Single and paired edits to a minibinder against a bacterial ArsR family transcriptional regulator

The binder covered a mostly helical surface of a bacterial ArsR family transcriptional regulator, where a stretch of nonpolar side chains lay beside a pair of arginines. All structures were computed, and each reported change in binding reflects how a structure prediction model scored the interface, with nothing measured.

Target sequence: MDKITAITLFESLASGVRLDIYRLLVRQCNAGMVAGEIASTLDVPPTNLSFHLKALTQAGMLTVTQEGRYQRYRANLPQMLDLIAYLTEECCAGQPEQCLDPGTLSPCAPPVSSPESPIPTRSKS

Starting binder sequence: SIREGLRIAAALLRRLARNPGDEETRREFYETLDRIRRQGVGPAMSAFLDIMADIAEAFYRMAS

Modelled complex:
Amino acid sequence: MDKITAITLFESLASGVRLDIYRLLVRQCNAGMVAGEIASTLDVPPTNLSFHLKALTQAGMLTVTQEGRYQRYRANLPQMLDLIAYLTEECCAGQPEQCLDPGTLSPCAPPVSSPESPIPTRSKS
Amino acid sequence: SIREGLRIAAALLRRLARNPGDEETRREFYETLDRIRRQGVGPAMSAFLDIMADIAEAFYRMAS
Repeated sequence: MDKITAITLFESLASGVRLDIYRLLVRQCNAGMVAGEIASTLDVPPTNLSFHLKALTQAGMLTVTQEGRYQRYRANLPQMLDLIAYLTEECCAGQPEQCLDPGTLSPCAPPVSSPESPIPTRSKS
Repeated sequence: SIREGLRIAAALLRRLARNPGDEETRREFYETLDRIRRQGVGPAMSAFLDIMADIAEAFYRMAS
């Protein structure tokens, strides 16, 4: 992650409402929430919420998928884990086995949100 | 120090991402966050710690 990306992500969270939105969606994990559910849960006017969801999505803190007439928002956990690693300089933590190779797309992604943790080739621990 | 605690917490969170059912690591993670909070943190750092805790909780729920 580069510094400009990290600053953009930080600025997107520099609002009490946006922070509440992000944390709510982290707790929903892969299920996510549609905008109406977010608005009622946080008691935020829908027009105000729409502005914040756009800001968070454009910054890369949220992802969105189309569900018929509704859009479902999810926290971008891989992005947040990369931000945490950037801020703490926590690449390996002094334990090389915790550093993934540069070719790995999601060194900080939760294994379950990437349902294909794969690894068909070896059932090794 | 707070910085050292954050580095430990981030490492434990990464371990939880790889093995969400690791209750010992999960316990250590929350203990580390508590230690950081007891050193006194401002609102921005408190929010950062809260996000880390929310992520760990999400990992646990996915593993359950």

In the 64-residue starting design, helix 3 placed Phe48, Ile51, Met52 and Ile55 against the nonpolar stretch, while Asp50 and Asp54 paired with the target's arginines. Binder helix 1 lay across target Leu81 and Thr88. Each round edited the best design so far, called the parent.

In round 1, isoleucine 51 to methionine ranked worse. Ile51 had rested against target Leu19, Arg23 and Met80, and the variant could not be placed reliably. Methionine is also nonpolar, so the branched, less flexible shape of isoleucine may have mattered.

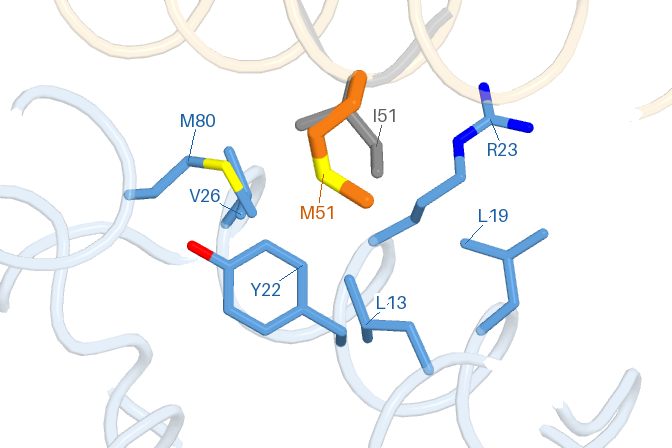
Isoleucine 51 to methionine, overlaid on the parent's pose near target Leu19, Arg23 and Met80, with the old side chain gray, the new one orange and target residues blue. These views use one predicted model apiece and draw its polar contacts as dashes; the description keeps to bonds found in a majority of the models.

Round 2 combined phenylalanine 48 to arginine with isoleucine 51 to lysine and was predicted to weaken binding greatly. Phe48 had covered target Ile84 and Leu87, and no dependable pose emerged. Burying charges against nonpolar residues was probably costly, although neither edit was isolated.

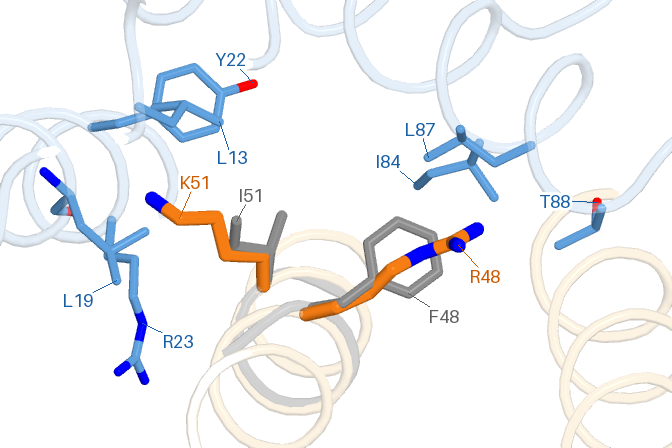
Phenylalanine 48 to arginine and isoleucine 51 to lysine, overlaid on the parent's pose near target Leu19, Arg23, Ile84 and Leu87.

Alanine 10 to arginine came out behind in the prediction for round 3. The small Ala10, on helix 1, had sat against target Thr88. A long side chain may not have fitted there, but the variant's placement was too uncertain to tell.

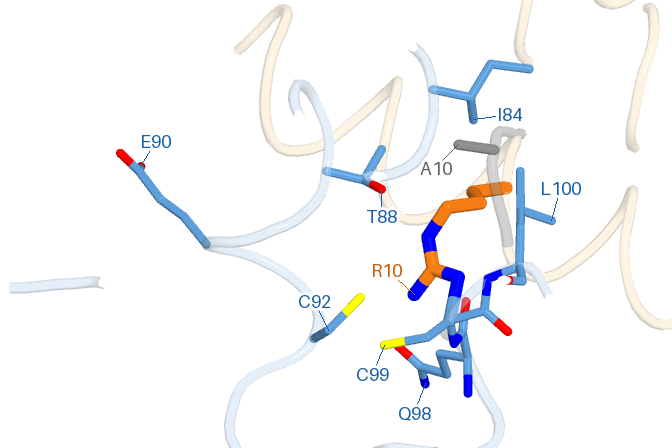
Alanine 10 to arginine, with target Ile84, Thr88 and Glu90.

In round 4, aspartate 54 to glutamate and phenylalanine 59 to tyrosine were together predicted to improve binding, and both helix 3 edits were carried forward. Glu54, longer by one methylene, kept the salt bridges to target Arg23 and Arg27 and also lay against Arg27. Tyr59 met target Leu77 and Leu81, a suitable surface for a ring, whereas Phe59 had made no consistent contact. As the pose shifted, binder Arg61 reached target Cys29 and binder Met62 reached target Asn30, while binder Ile51 left target Leu19 and Met80. The round could not divide the credit between the edits.

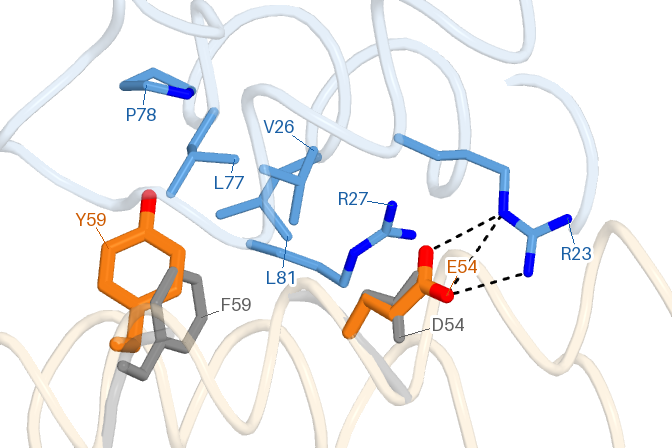
Aspartate 54 to glutamate and phenylalanine 59 to tyrosine, with the old binder overlaid on the new pose near target Arg23, Arg27, Leu77 and Leu81.

Arginine 14 to glutamine, in round 5, ranked about level with the parent and was not kept. On helix 1, Gln14 preserved a hydrogen bond to the backbone of target Leu81 but gave up packing against that residue and a salt bridge to target Asp82. In the shifted pose, binder Asp50 and Glu54 lost their bridges to target Arg23 and Arg27, respectively, while binder Arg7 gained a hydrogen bond to the backbone of target Thr88. The lost pairs thus seemed dispensable or compensated.

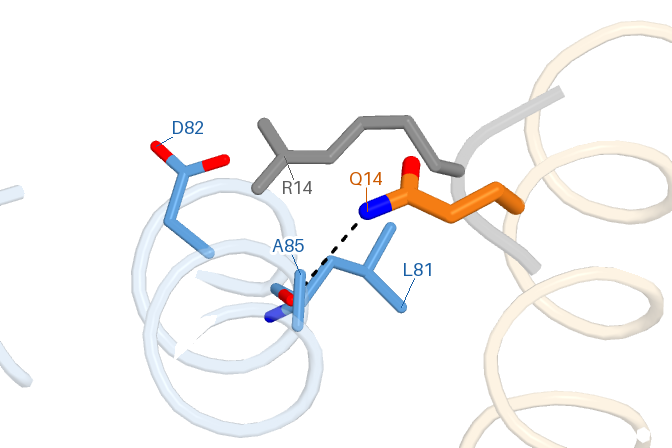
Arginine 14 to glutamine, with target Leu81, Asp82 and Ala85.

Round 6, glutamate 24 to tryptophan with isoleucine 51 to glutamine, was far inferior by the score. Glu24, on helix 2, had no lasting contact, whereas Ile51 still leaned on target Arg23. The variant lacked a trustworthy pose, but the polar residue at 51 was the likelier cause, in keeping with that position's earlier sensitivity.

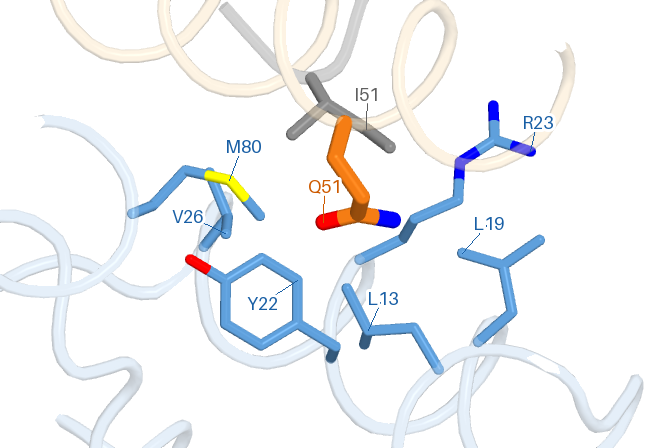
Isoleucine 51 to glutamine, with target Leu19, Arg23 and Met80.

Leucine 6 to serine and glutamate 54 to tyrosine were predicted to impair binding severely in round 7. Leu6, on helix 1, had only grazed target Thr88, while Glu54 had paired with target Arg23 and Arg27. A neutral tyrosine cannot form those salt bridges, which plausibly contributed, though the complex was not modelled with confidence.

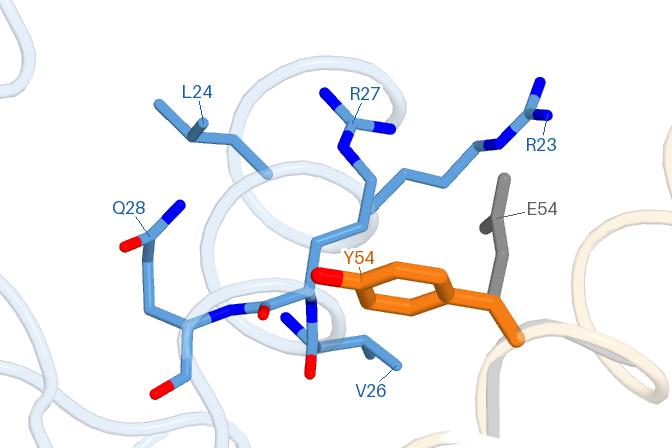
Glutamate 54 to tyrosine, overlaid on the parent's pose near target Arg23, Val26 and Arg27.

Round 8 paired isoleucine 8 to leucine with arginine 61 to glutamate and ranked far worse. Ile8, on helix 1, had not steadily touched the target. Arg61, on helix 3, had hydrogen bonded to the backbone of target Arg27 and rested against target Cys29. Glutamate cannot donate such a bond, making it the stronger suspect, but the variant's position remained unresolved.

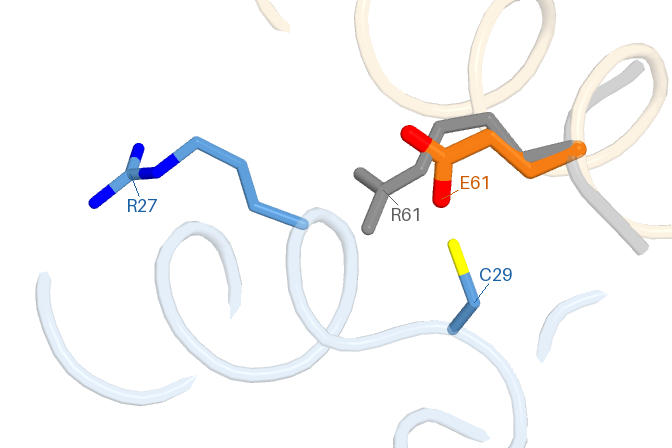
Arginine 61 to glutamate, overlaid on the parent's pose near target Arg27 and Cys29.

In round 9, arginine 14 to glutamine with glutamate 54 to aspartate came out far behind in the prediction. No reliable pose showed what became of their contacts with target Leu81, Asp82, Arg23 and Arg27. Because Gln14 alone had been neutral in this parent, the loss pointed to the shorter acid at 54, by itself or in combination.

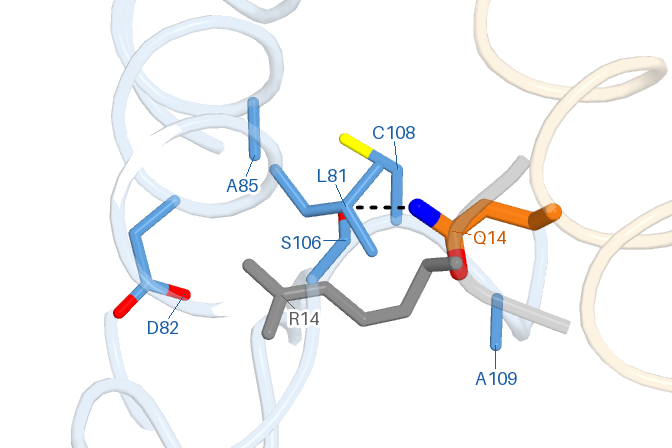
Arginine 14 to glutamine, with target Leu81, Asp82, Ala85 and Cys108.

Arginine 7 to isoleucine and arginine 14 to histidine made the round 10 variant inferior by the score. The pose moved, and Ile7 touched target Cys91 where Arg7 had touched Thr88. His14 kept the hydrogen bond and packing with target Leu81 and added Ala85, but lost the bridge to Asp82. Helix 1 had shed two positive charges, and the contacts did not reveal which edit mattered.

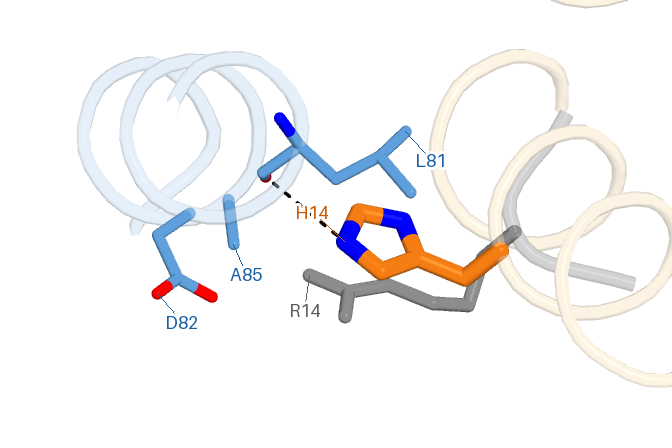
Arginine 14 to histidine, with target Leu81, Asp82 and Ala85.

In round 11, alanine 47 to isoleucine was predicted to strengthen binding, and the variant became the parent. Ala47, on helix 3, had just brushed target Arg23, and in a shifted pose Ile47 also brushed target Leu19. The larger side chain may have extended the nonpolar face, though such light contacts explained little.

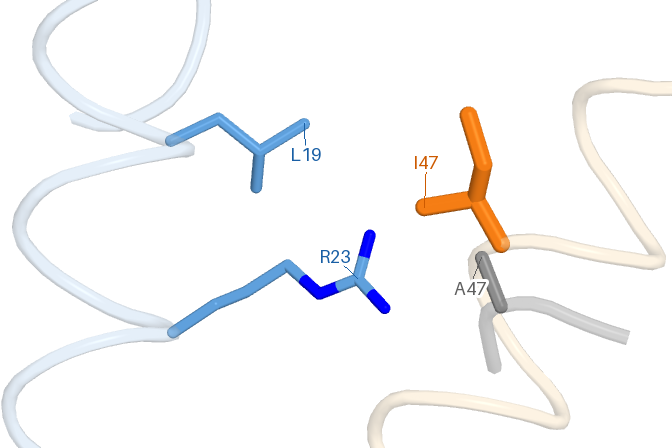
Alanine 47 to isoleucine, with target Leu19 and Arg23.

Glutamate 54 to aspartate, made alone in round 12, ranked far worse. Glu54 now bridged only to target Arg23, and Asp54 kept that pair while touching target Val26. Binder Tyr59, however, lost target Leu77 and Leu81, and binder Met62 lost target Cys29. A new bridge from binder Arg7 to target Glu90 and firmer contact between binder Ile47 and target Leu19 did not compensate. Glutamate's length probably let helix 3 reach Arg23 while keeping its far end seated.

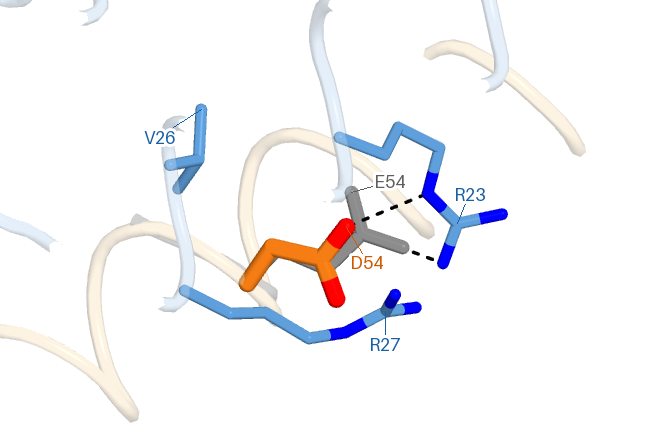
Glutamate 54 to aspartate, with the old binder overlaid on the new pose near target Arg23, Val26 and Arg27.

Isoleucine 55 to valine came out ahead in the prediction for round 13 and was carried forward. Ile55 had contacted target Leu77 and Met80. Val55 kept only Leu77, while binder Ile51 regained Met80. Removing one carbon may have made room for this neighbour, one helical turn away.

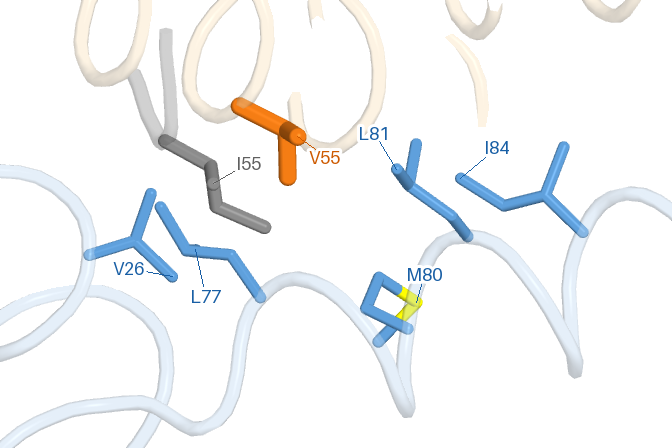
Isoleucine 55 to valine, with target Leu77, Met80 and Leu81.

In round 14, arginine 14 to histidine left predicted binding essentially unchanged, and the parent stayed. Arg14 had by then come to rest on target Ala93. With a shift in pose, His14 lay against target Leu81 and Ala85 and hydrogen bonded to the Leu81 backbone. This tolerance cast suspicion on Ile7 in round 10, although the parents differed.

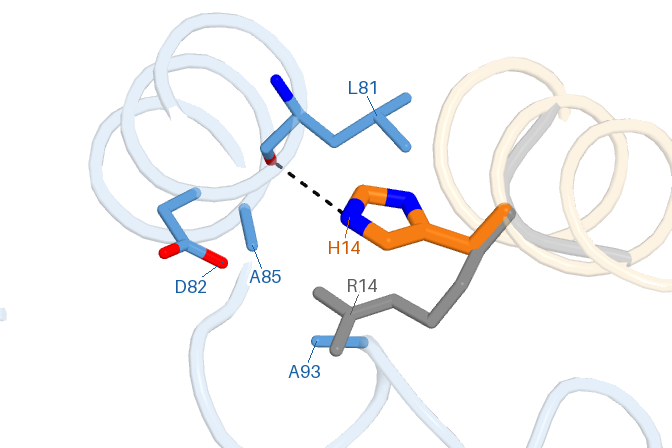
Arginine 14 to histidine, with the old binder overlaid on the new pose near target Leu81, Ala85 and Ala93.

Round 15, leucine 6 to arginine with leucine 13 to threonine, was predicted to impair binding. Position 6 stayed in marginal contact with target Thr88, but Thr13 only skimmed target Leu81, which Leu13 had covered. The pose shifted, bringing binder Ala17 and Val55 onto Leu81. Reduced nonpolar bulk at 13 was a plausible cause, but was not tested alone.

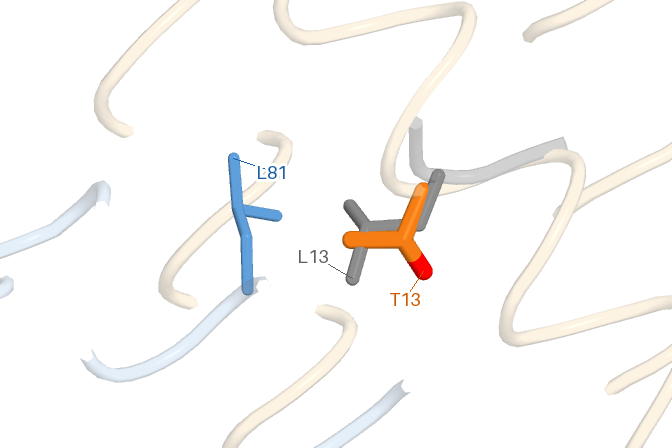
Leucine 13 to threonine, with the old binder overlaid on the new pose near target Leu81.

Alanine 10 to lysine was far inferior by the score in round 16. Ala10 had fitted against target Thr88 and Glu90, and the variant found no convincing placement. As with arginine, crowding may have outweighed any attraction to the nearby acid.

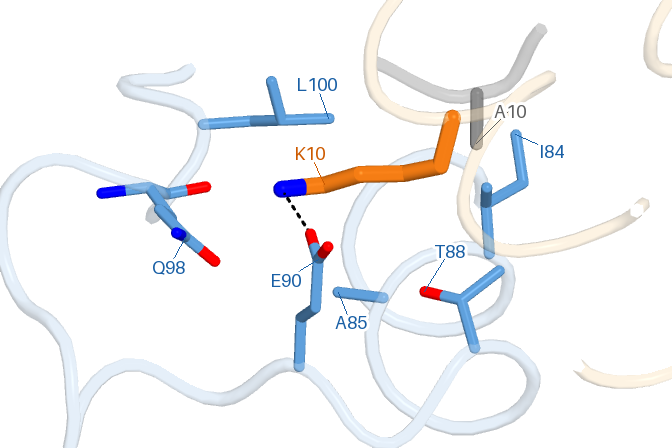
Alanine 10 to lysine, with target Ile84, Thr88 and Glu90.

The best design came from round 13 and ranked far better than the start, with a confidently predicted interface. It carried alanine 47 to isoleucine, aspartate 54 to glutamate, isoleucine 55 to valine and phenylalanine 59 to tyrosine, all on helix 3.

Final binder sequence: SIREGLRIAAALLRRLARNPGDEETRREFYETLDRIRRQGVGPAMSIFLDIMAEVAEAYYRMAS

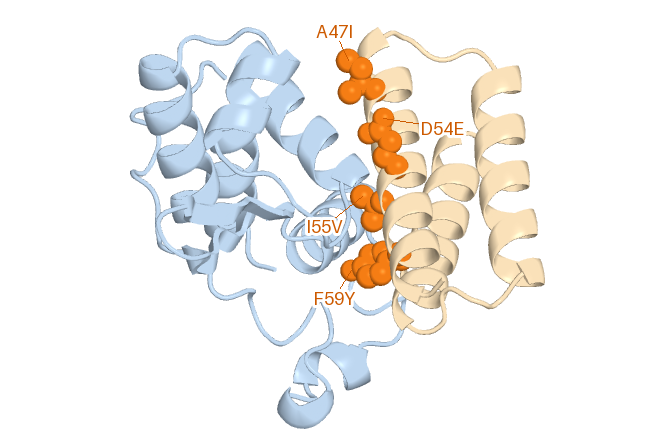
The final complex, with the target pale blue, the binder pale orange and side chains that differ from the start as orange spheres.

The predictions favored a binder whose helix 3 presented a largely nonpolar face: Phe48 and Met52 on target Ile84, a branched Ile51 on target Arg23 and Met80, a compact Val55 on target Leu77, and an aromatic Tyr59 on target Leu77 and Leu81, with Ile47 at the edge. Beside that face, binder Asp50 and Glu54 paired with target Arg23, the longer acid being strongly preferred at 54. Binder Arg61 offered a hydrogen bond to the backbone of target Arg27 and, with Met62, covered target Cys29.

On helix 1, the predictions favored a small residue at 10 and probably a large nonpolar one at 13, while 14 accepted arginine, glutamine or histidine. They disfavored long basic side chains at 10, methionine at 51 and aspartate at 54. Paired edits suggested, less certainly, also avoiding charged or polar residues at 48 and 51, tyrosine at 54 and an acid at 61.